# Mutating a nanobody against transcription initiation factor IIF subunit alpha

The binder covers a surface of helices and adjoining strands, where hydrophobic side chains lie among lysines and other polar residues. The target is transcription initiation factor IIF subunit alpha from Rhabditida, possibly a single domain of it. Every structure and outcome here is computed, and none rests on measurement.

Target: MTPSASPAQPAINQDGLNEETVRRYLRRKPHTTKELLSKIKSKCGDMEKSEIVQKLAAILKRIEPHQFKQKHGKKEVLFFSLNNNLA

Starting nanobody: QVQLVESGGGLVQAGGSLRLSCAASGNLGVALGAGWYRQTPGSQRELVATIFGFSSSSAGNTNYVDSVKGRFTISGDNAKNTVYLQMSSLKPEDTAVYYCNLLALGLADGDEYDYWGQGTQVTVSS

Structure prediction before any mutation:
Amino acid sequence: MTPSASPAQPAINQDGLNEETVRRYLRRKPHTTKELLSKIKSKCGDMEKSEIVQKLAAILKRIEPHQFKQKHGKKEVLFFSLNNNLA
Amino acid sequence: QVQLVESGGGLVQAGGSLRLSCAASGNLGVALGAGWYRQTPGSQRELVATIFGFSSSSAGNTNYVDSVKGRFTISGDNAKNTVYLQMSSLKPEDTAVYYCNLLALGLADGDEYDYWGQGTQVTVSS
């Protein structure tokens, strides 16, 4: 374990946070960021909310999902999706 | 709190070029994406270009309205919270007020925030 990449390795499996899980959610139906945060929060333990938000943002940027807005009452709400049938 | 400041507009001859900049200031949180929109008097605001996931790697996902493809390029500088629109081969029909839009997540709440600039005039003379 010793020499290689020790600063770079400790966080690799924070993919438990976790790009594949987020992809799975987005394939099933559109989500808002609040819905995604709610679903992944239980996997994040004692992590601070600002860190969870930053990690979700990084995941969304890697996924590059479809985006659309939908009216929810009087305001528009942003949704992310990987399911083209919902567009 | 968060302000978007557009710059780079002005008067230019047809065939010319302009580069619009949009810099965000204040407590933005985490930028997810940005866009440029334009509006002429009497019309609805029209999407011109969007970018999602912009970073120093420039691998962001871009989208353009057909009338500007090949002439306009959107890009971003995540370190400066700045978005650009390079406009080339300008035509009189590109004359409009151009608005910057930025999508961010708030660090405290995880909510989505859409920020809009006040607009910059682009006038293309024939």

Numbering is sequential along each chain, with no antibody scheme. The binder's CDR1 and CDR3 loops meet the target helix bearing Val53 and Ala57, and CDR2 lies by target Leu60 and Phe80. Each variant is made from, and compared with, the working design, the best so far. Mutated residues are always the binder's.

## 1. Positions 28 and 29

The variant has threonine in place of Leu28 and serine in place of Gly29, CDR1 residues with no steady target contact. Binding is predicted to improve. Neither new residue makes steady contact either, and binder Val30 stops packing on target Gln54, so the contacts do not explain the gain. Both mutations enter the working design.

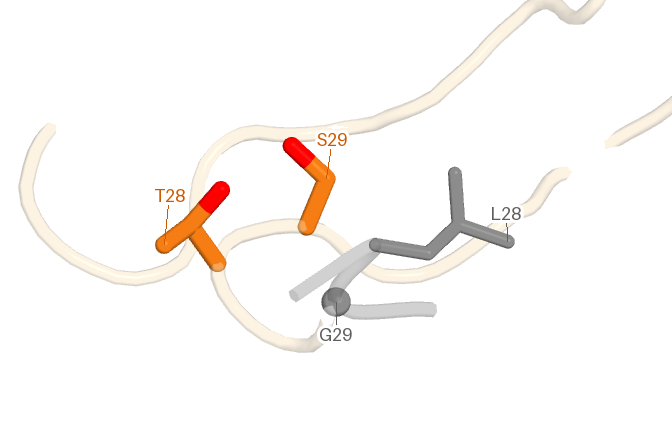
Thr28 and Ser29, with no target residue near enough to draw; close-ups show old side chains gray, new ones orange and target residues blue. Only one of the repeated predictions is pictured each time, with dashes for its possible hydrogen bonds; a bond that most other predictions lack is treated as absent in the text.

## 2. Positions 54, 106 and 107

Tyrosine stands in place of Phe54 in CDR2, with phenylalanine in place of Gly106 and asparagine in place of Leu107 in CDR3. Phe54 grazes target Lys61, Gly106 grazes target Val53, and Leu107 packs on target Val53 and Gln54. The predicted verdict is much weaker binding. No reliable complex emerges; a ring at 106 may crowd the helix.

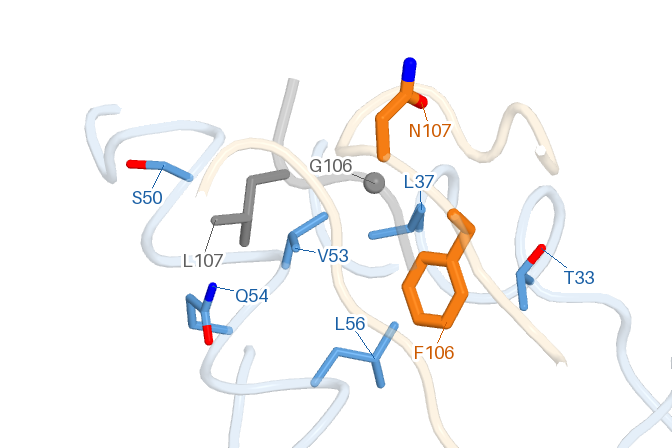
Phe106 and Asn107 with target Ser50, Val53 and Gln54.

## 3. Positions 54 and 109

Tyrosine in place of Phe54 now accompanies serine in place of Asp109, whose backbone hydrogen-bonds to target Lys49. Together they are a large predicted setback, with no dependable pose. Serine could keep a backbone bond, so the contacts offer no clear cause.

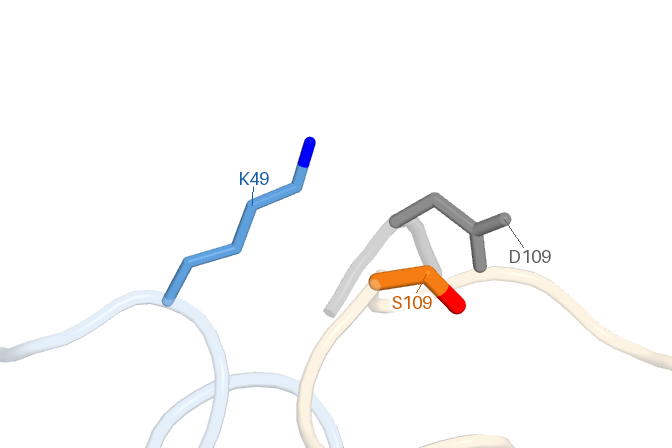
Ser109 overlaid on the earlier pose, with target Lys49.

## 4. Positions 110, 111 and 114

CDR3 receives aspartate in place of Gly110, proline in place of Asp111 and tyrosine in place of Asp114. The glycine brushes target Thr33, Leu37, Lys49 and Val53, and the aspartates form salt bridges with target Lys34 and Lys69, respectively. The modeled interface is far worse than the working design's, and its placement is uncertain. Lost charge pairing and a stiffer loop are both plausible causes.

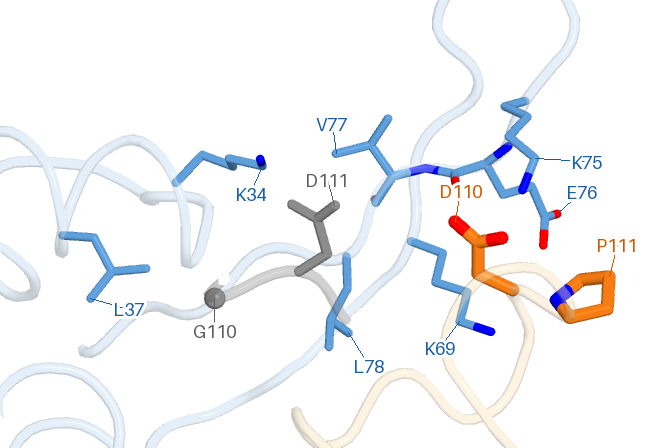
Asp110 and Pro111 overlaid on the earlier pose, with target residues including Lys34 and Leu37.

## 5. Positions 107 and 111

Tyrosine in place of Leu107 and asparagine in place of Asp111 alter the packing on target Val53 and Gln54 and the salt bridge to target Lys34. The modeled complex suggests looser binding. Tyr107 packs on target Ser50 and Gln54, while Asn111 only skims Lys34. An uncharged amide cannot form the salt bridge, which may contribute.

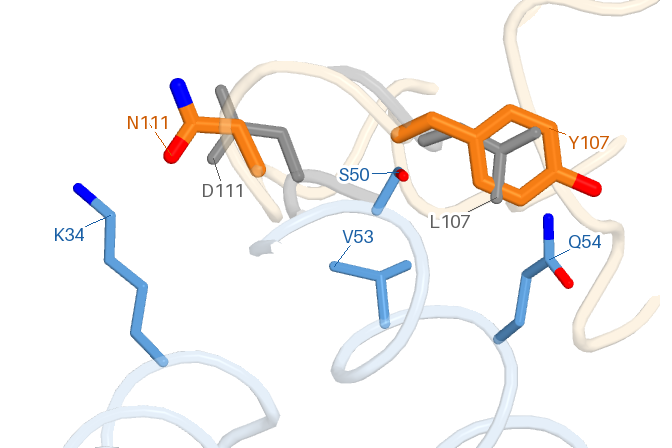
Tyr107 and Asn111 with target Lys34, Ser50, Val53 and Gln54.

## 6. Positions 30, 52 and 111

This variant has serine in place of Val30, tyrosine in place of Phe52 and phenylalanine in place of Asp111. Val30 packs on target Ala57, Phe52 on target Leu60, Glu64, Gln67 and Phe80, and Asp111 pairs with target Lys34. Predicted binding suffers. Tyr52 keeps much of its packing and hydrogen-bonds to the Leu60 backbone, but Ser30 and Phe111 make only glancing contacts, and binder Glu112 loses its bond to the target Thr33 backbone. These losses probably outweigh the new bond.

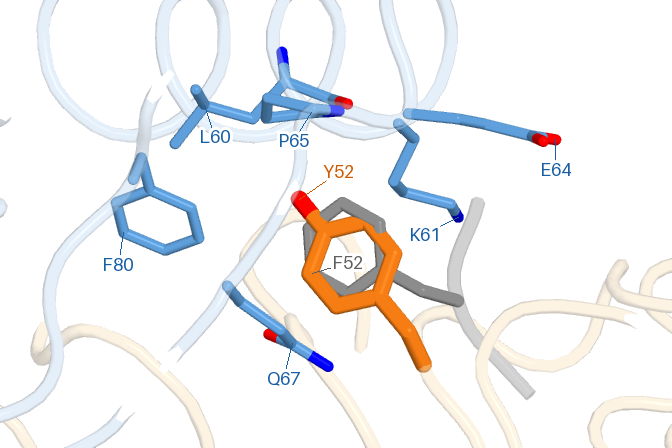
Tyr52 with target Leu60, Pro65, Gln67 and Phe80.

## 7. Positions 105, 108 and 112

The mutations are isoleucine in place of Leu105, glycine in place of Ala108 and aspartate in place of Glu112. Leu105 packs on target Thr33 and Val53, Ala108 grazes target Lys49, and Glu112 hydrogen-bonds to Thr33 and packs on it and target Leu78. Binding is computed to be far worse, with no credible docking. The shorter aspartate may not reach Thr33, and glycine may slacken the loop.

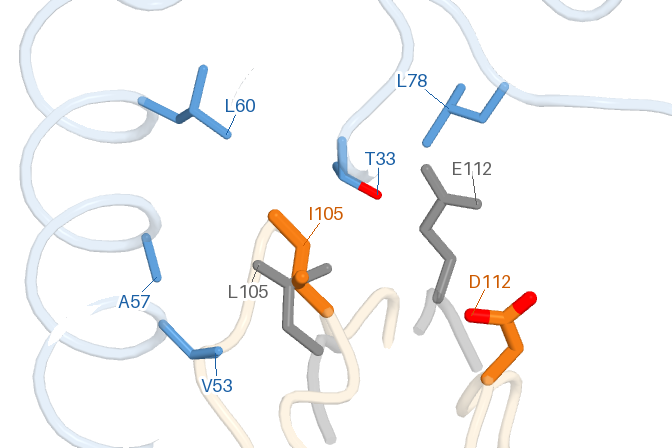
Ile105 and Asp112 overlaid on the earlier pose, with target Thr33, Val53 and Leu78.

## 8. Positions 30, 33 and 53

The variant carries leucine in place of Val30, leucine in place of Gly33 and serine in place of Gly53. Val30 packs on target Ala57, Gly33 has no steady contact, and Gly53 brushes target Lys61. The combination is a predicted improvement.

Leu30 packs on target Val53 and Gln54, Leu33 reaches target Gln67, and Ser53 still just brushes Lys61. The backbones of binder Thr28 and Ser29 now bond to Lys61, and binder Leu32 gains target Phe80, though binder Leu107 and Glu112 lose some contacts. Larger hydrophobic side chains probably seat CDR1 more fully. All three mutations join the working design.

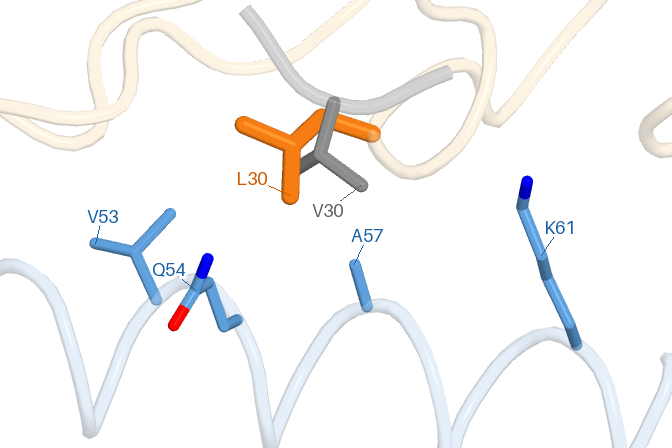
Leu30 with target Val53, Gln54, Ala57 and Lys61.

## 9. Positions 105, 110 and 112

Asparagine in place of Leu105, isoleucine in place of Gly110 and methionine in place of Glu112 all lie near target Thr33. Leu105 packs on it, Gly110 skims it and Glu112 hydrogen-bonds to it. The interface is predicted to be far worse, and no trustworthy pose results. Polarity at 105 may suit target Val53 poorly, and position 110 may lack room for a side chain.

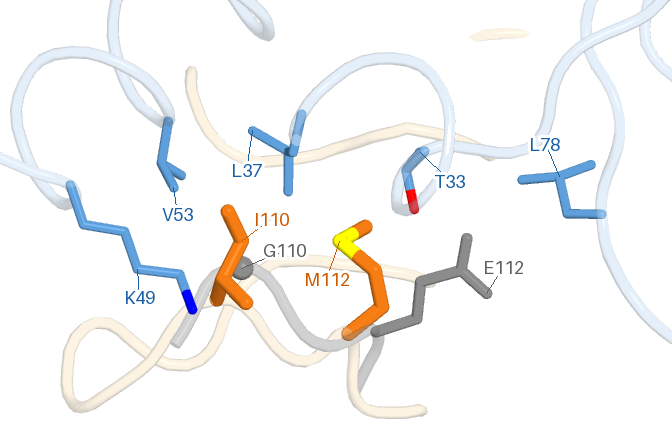
Ile110 and Met112 overlaid on the earlier pose, with target Thr33, Leu37 and Val53.

## 10. Positions 106 and 109

Here valine is in place of Gly106, which grazes target Val53, and serine in place of Asp109, whose backbone bonds to target Lys49. The model suggests much looser binding. Neither new residue holds a steady contact, and binder Ala31, Phe52 and Asn61 also lose contacts. The CDR3 tip may change shape, though either mutation could be responsible.

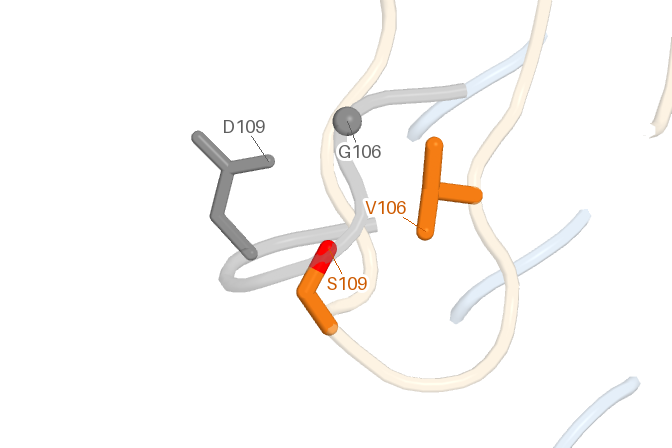
Val106 and Ser109, with no target residue near enough to draw.

## 11. Positions 53, 105 and 110

The variant has aspartate in place of Ser53, methionine in place of Leu105 and leucine in place of Gly110. Ser53 brushes target Lys61, Leu105 packs on target Thr33 and Val53, and Gly110 skims both and target Leu37. Predicted binding suffers badly, and the complex is unresolved. This is the third substitution of Gly110 to accompany such a result, which suggests a tight space.

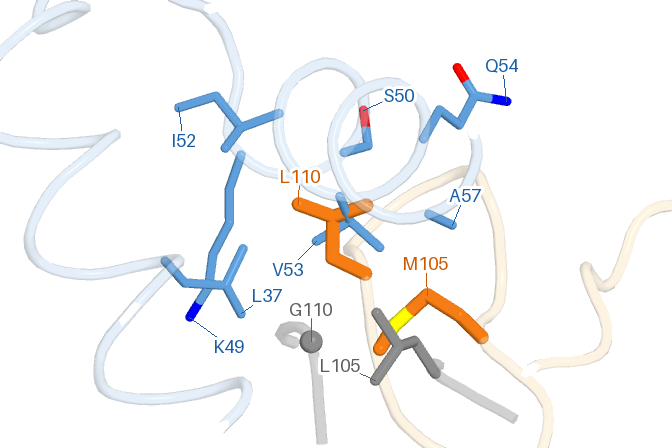
Met105 and Leu110 overlaid on the earlier pose, with target Leu37, Val53 and Ala57.

## 12. Positions 29, 32 and 107

Tyrosine goes in place of Ser29, glycine in place of Leu32 and arginine in place of Leu107. The Ser29 backbone bonds to target Lys61, Leu32 packs on target Ala57, Leu60 and Phe80, and Leu107 on target Ser50 and Gln54. The computed verdict is far weaker binding, without a convincing pose. Glycine at 32 plausibly leaves a hydrophobic patch uncovered.

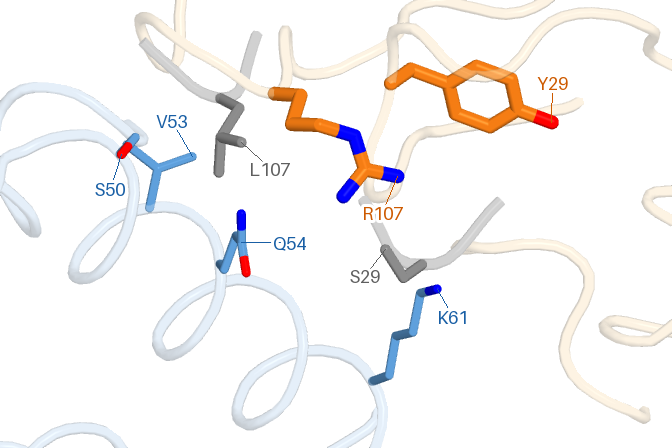
Tyr29 and Arg107 with target Ser50, Val53, Gln54 and Lys61.

## 13. Positions 30, 53 and 108

The mutations are asparagine in place of Leu30, glycine in place of Ser53 and arginine in place of Ala108. Leu30 packs on target Val53 and Gln54; the others graze target Lys61 and Lys49, respectively. The set is a predicted setback. The Arg108 backbone bonds to Lys49, but Asn30 only skims the helix and binder Thr28 loses its bond to Lys61. As with serine earlier, a polar residue at 30 seems to pack poorly.

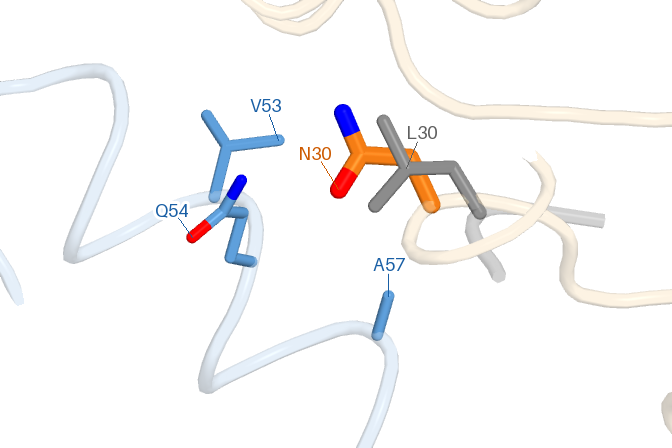
Asn30 with target Val53, Gln54 and Ala57.

## 14. Positions 50 and 52

CDR2 receives arginine in place of Thr50, which hydrogen-bonds to target Gln67, and tyrosine in place of Phe52, which packs on target Leu60, Lys61, Glu64, Pro65 and Phe80. The modeled interface is about equal to the working design's. The binder shifts: Arg50 pairs with target Glu76 but sits near the like charge of target Lys69, and Tyr52 moves to target Gln67, Phe68 and Leu78. Binder Thr28 and Ser29 release Lys61, so gains and losses apparently cancel. The working design stays.

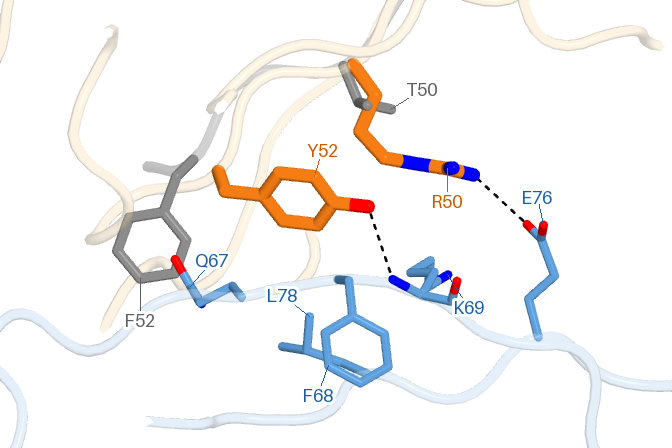
Arg50 and Tyr52 with target Gln67, Phe68, Lys69, Glu76 and Leu78.

## 15. Positions 55, 105 and 112

The variant has proline in place of Ser55, methionine in place of Leu105 and tyrosine in place of Glu112. Ser55 hydrogen-bonds to target Glu64, Leu105 packs on target Thr33 and Val53, and Glu112 bonds to Thr33. The model suggests essentially unchanged binding. Met105 keeps the packing and adds target Ala57, while Tyr112 bonds to the backbones of target Thr33 and Leu78. Lost bonds to target Glu64 and Gln67 may offset this, and nothing is carried forward.

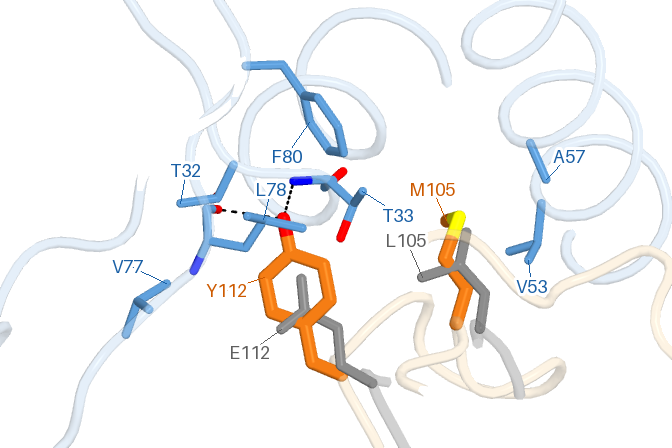
Met105 and Tyr112 with target Thr33, Val53, Ala57, Val77 and Leu78.

## 16. Positions 32 and 106

Isoleucine stands in place of Leu32, which packs on target Ala57, Leu60 and Phe80, and serine in place of Gly106, which grazes target Val53. Predicted binding is largely unaffected. Ile32 retains Ala57 and Phe80, and Ser106 still grazes Val53, although binder Asp109 loses its bond to target Lys49. Keeping 32 hydrophobic and 106 small seems sufficient. Neither mutation is adopted.

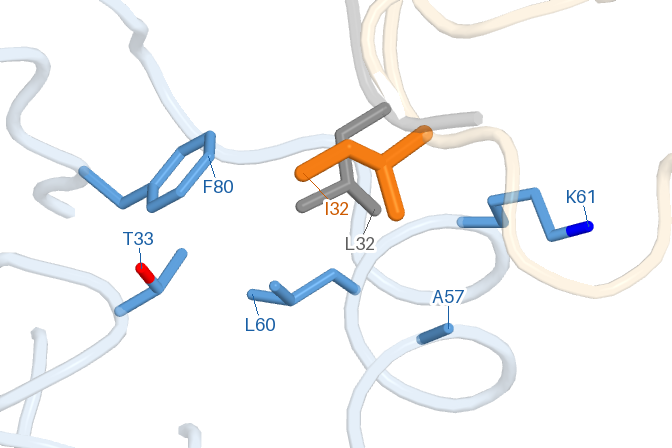
Ile32 with target Ala57, Leu60 and Phe80.

## 17. Position 31

The sole mutation is valine in place of Ala31, whose backbone bonds to target Lys61. The predicted verdict is improved binding. Val31 only brushes Lys61, and binder Asn61 and Asn63 lose contacts with target His66 and Gln67. The contacts do not explain the gain, though a branched side chain might steady CDR1. Val31 enters the working design.

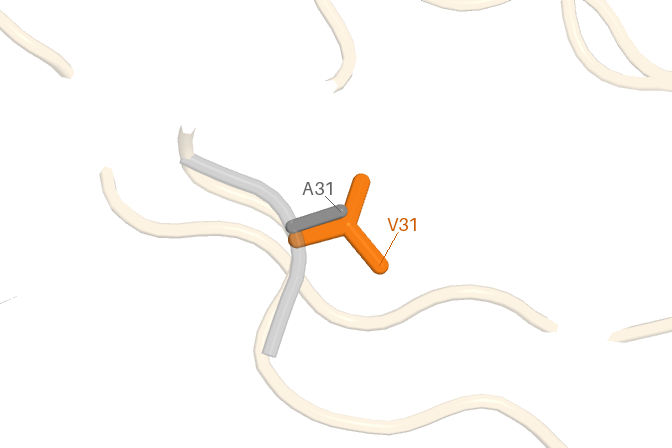
Val31, with no target residue near enough to draw.

## 18. Positions 103, 107 and 114

The variant carries phenylalanine in place of Leu103, glutamate in place of Leu107 and asparagine in place of Asp114. Leu103 packs on target Leu78, Leu107 on target Ser50 and Gln54, and Asp114 now has no steady contact. The change is predicted to be neutral. Phe103 adds target Thr33, Glu107 trades packing for a hydrogen bond to Gln54, and Asn114 grazes target Lys69. Binder Tyr37 bonds to target Glu76 while binder Thr28 releases target Lys61, an apparently even exchange. The working design is kept.

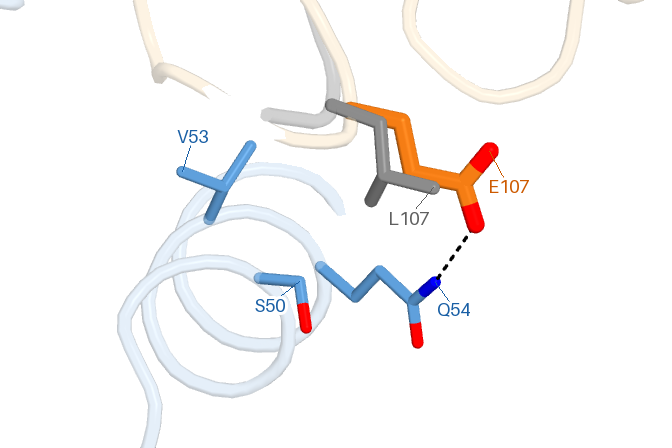
Glu107 with target Ser50, Val53 and Gln54.

## 19. Positions 103, 107 and 108

Phenylalanine in place of Leu103 and glutamate in place of Leu107 recur, with arginine in place of Ala108, which grazes target Lys49. The modeled interface is again about level with the working design's. The shared mutations make the same contacts as before, and Arg108 merely skims target Lys49 and Ser50, probably adding little. The variant is not adopted.

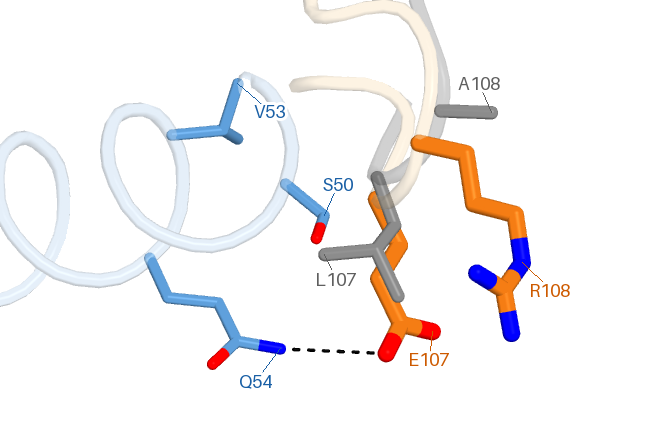
Glu107 and Arg108 with target Ser50, Val53 and Gln54.

## What the target favors

The best design is variant 17, carrying Thr28, Ser29, Leu30, Val31, Leu33 and Ser53. Its interface is confidently modeled, and it is predicted to bind far better than the starting nanobody.

Final nanobody: QVQLVESGGGLVQAGGSLRLSCAASGNTSLVLLAGWYRQTPGSQRELVATIFSFSSSSAGNTNYVDSVKGRFTISGDNAKNTVYLQMSSLKPEDTAVYYCNLLALGLADGDEYDYWGQGTQVTVSS

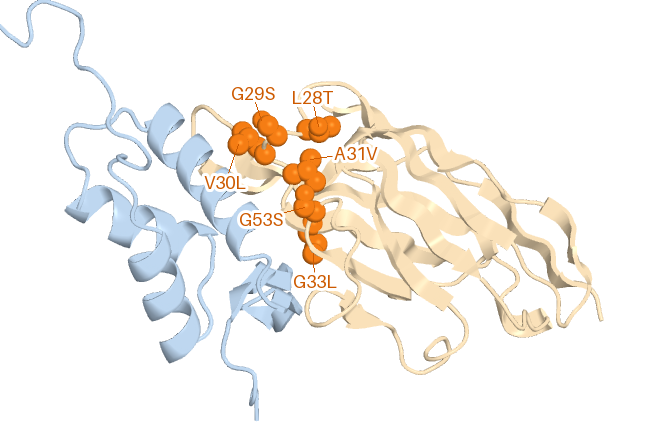
The final complex, with the target pale blue, the binder pale orange and side chains that differ from the start as orange spheres.

The predictions favor hydrophobic cover across the target's helix and strands. Binder Leu30 and Leu105 meet target Val53, binder Leu32 and Phe52 cover target Leu60 and Phe80, and binder Leu33 and Leu103 reach target Leu78. Isoleucine at 32, phenylalanine at 103 and methionine at 105 each appear in a neutral variant. Valine at 31 is the only isolated gain.

Hydrogen bonds surround this packing. The binder backbone at 28 and 29 holds target Lys61, while binder Thr50, Ser55 and Glu112 engage target Gln67, Glu64 and Thr33, respectively. Position 112 seems to need a long side chain able to hydrogen-bond, and 107 accepts leucine or glutamate.

The predictions favor keeping binder Gly110, Asp109 and Asp111, although the Asp111 salt bridge is not among the final contacts. They disfavor bulk at 106, polar residues at 30 or 105, and removal of the side chain at 32. Each of these cautions is an inference from variants with several mutations.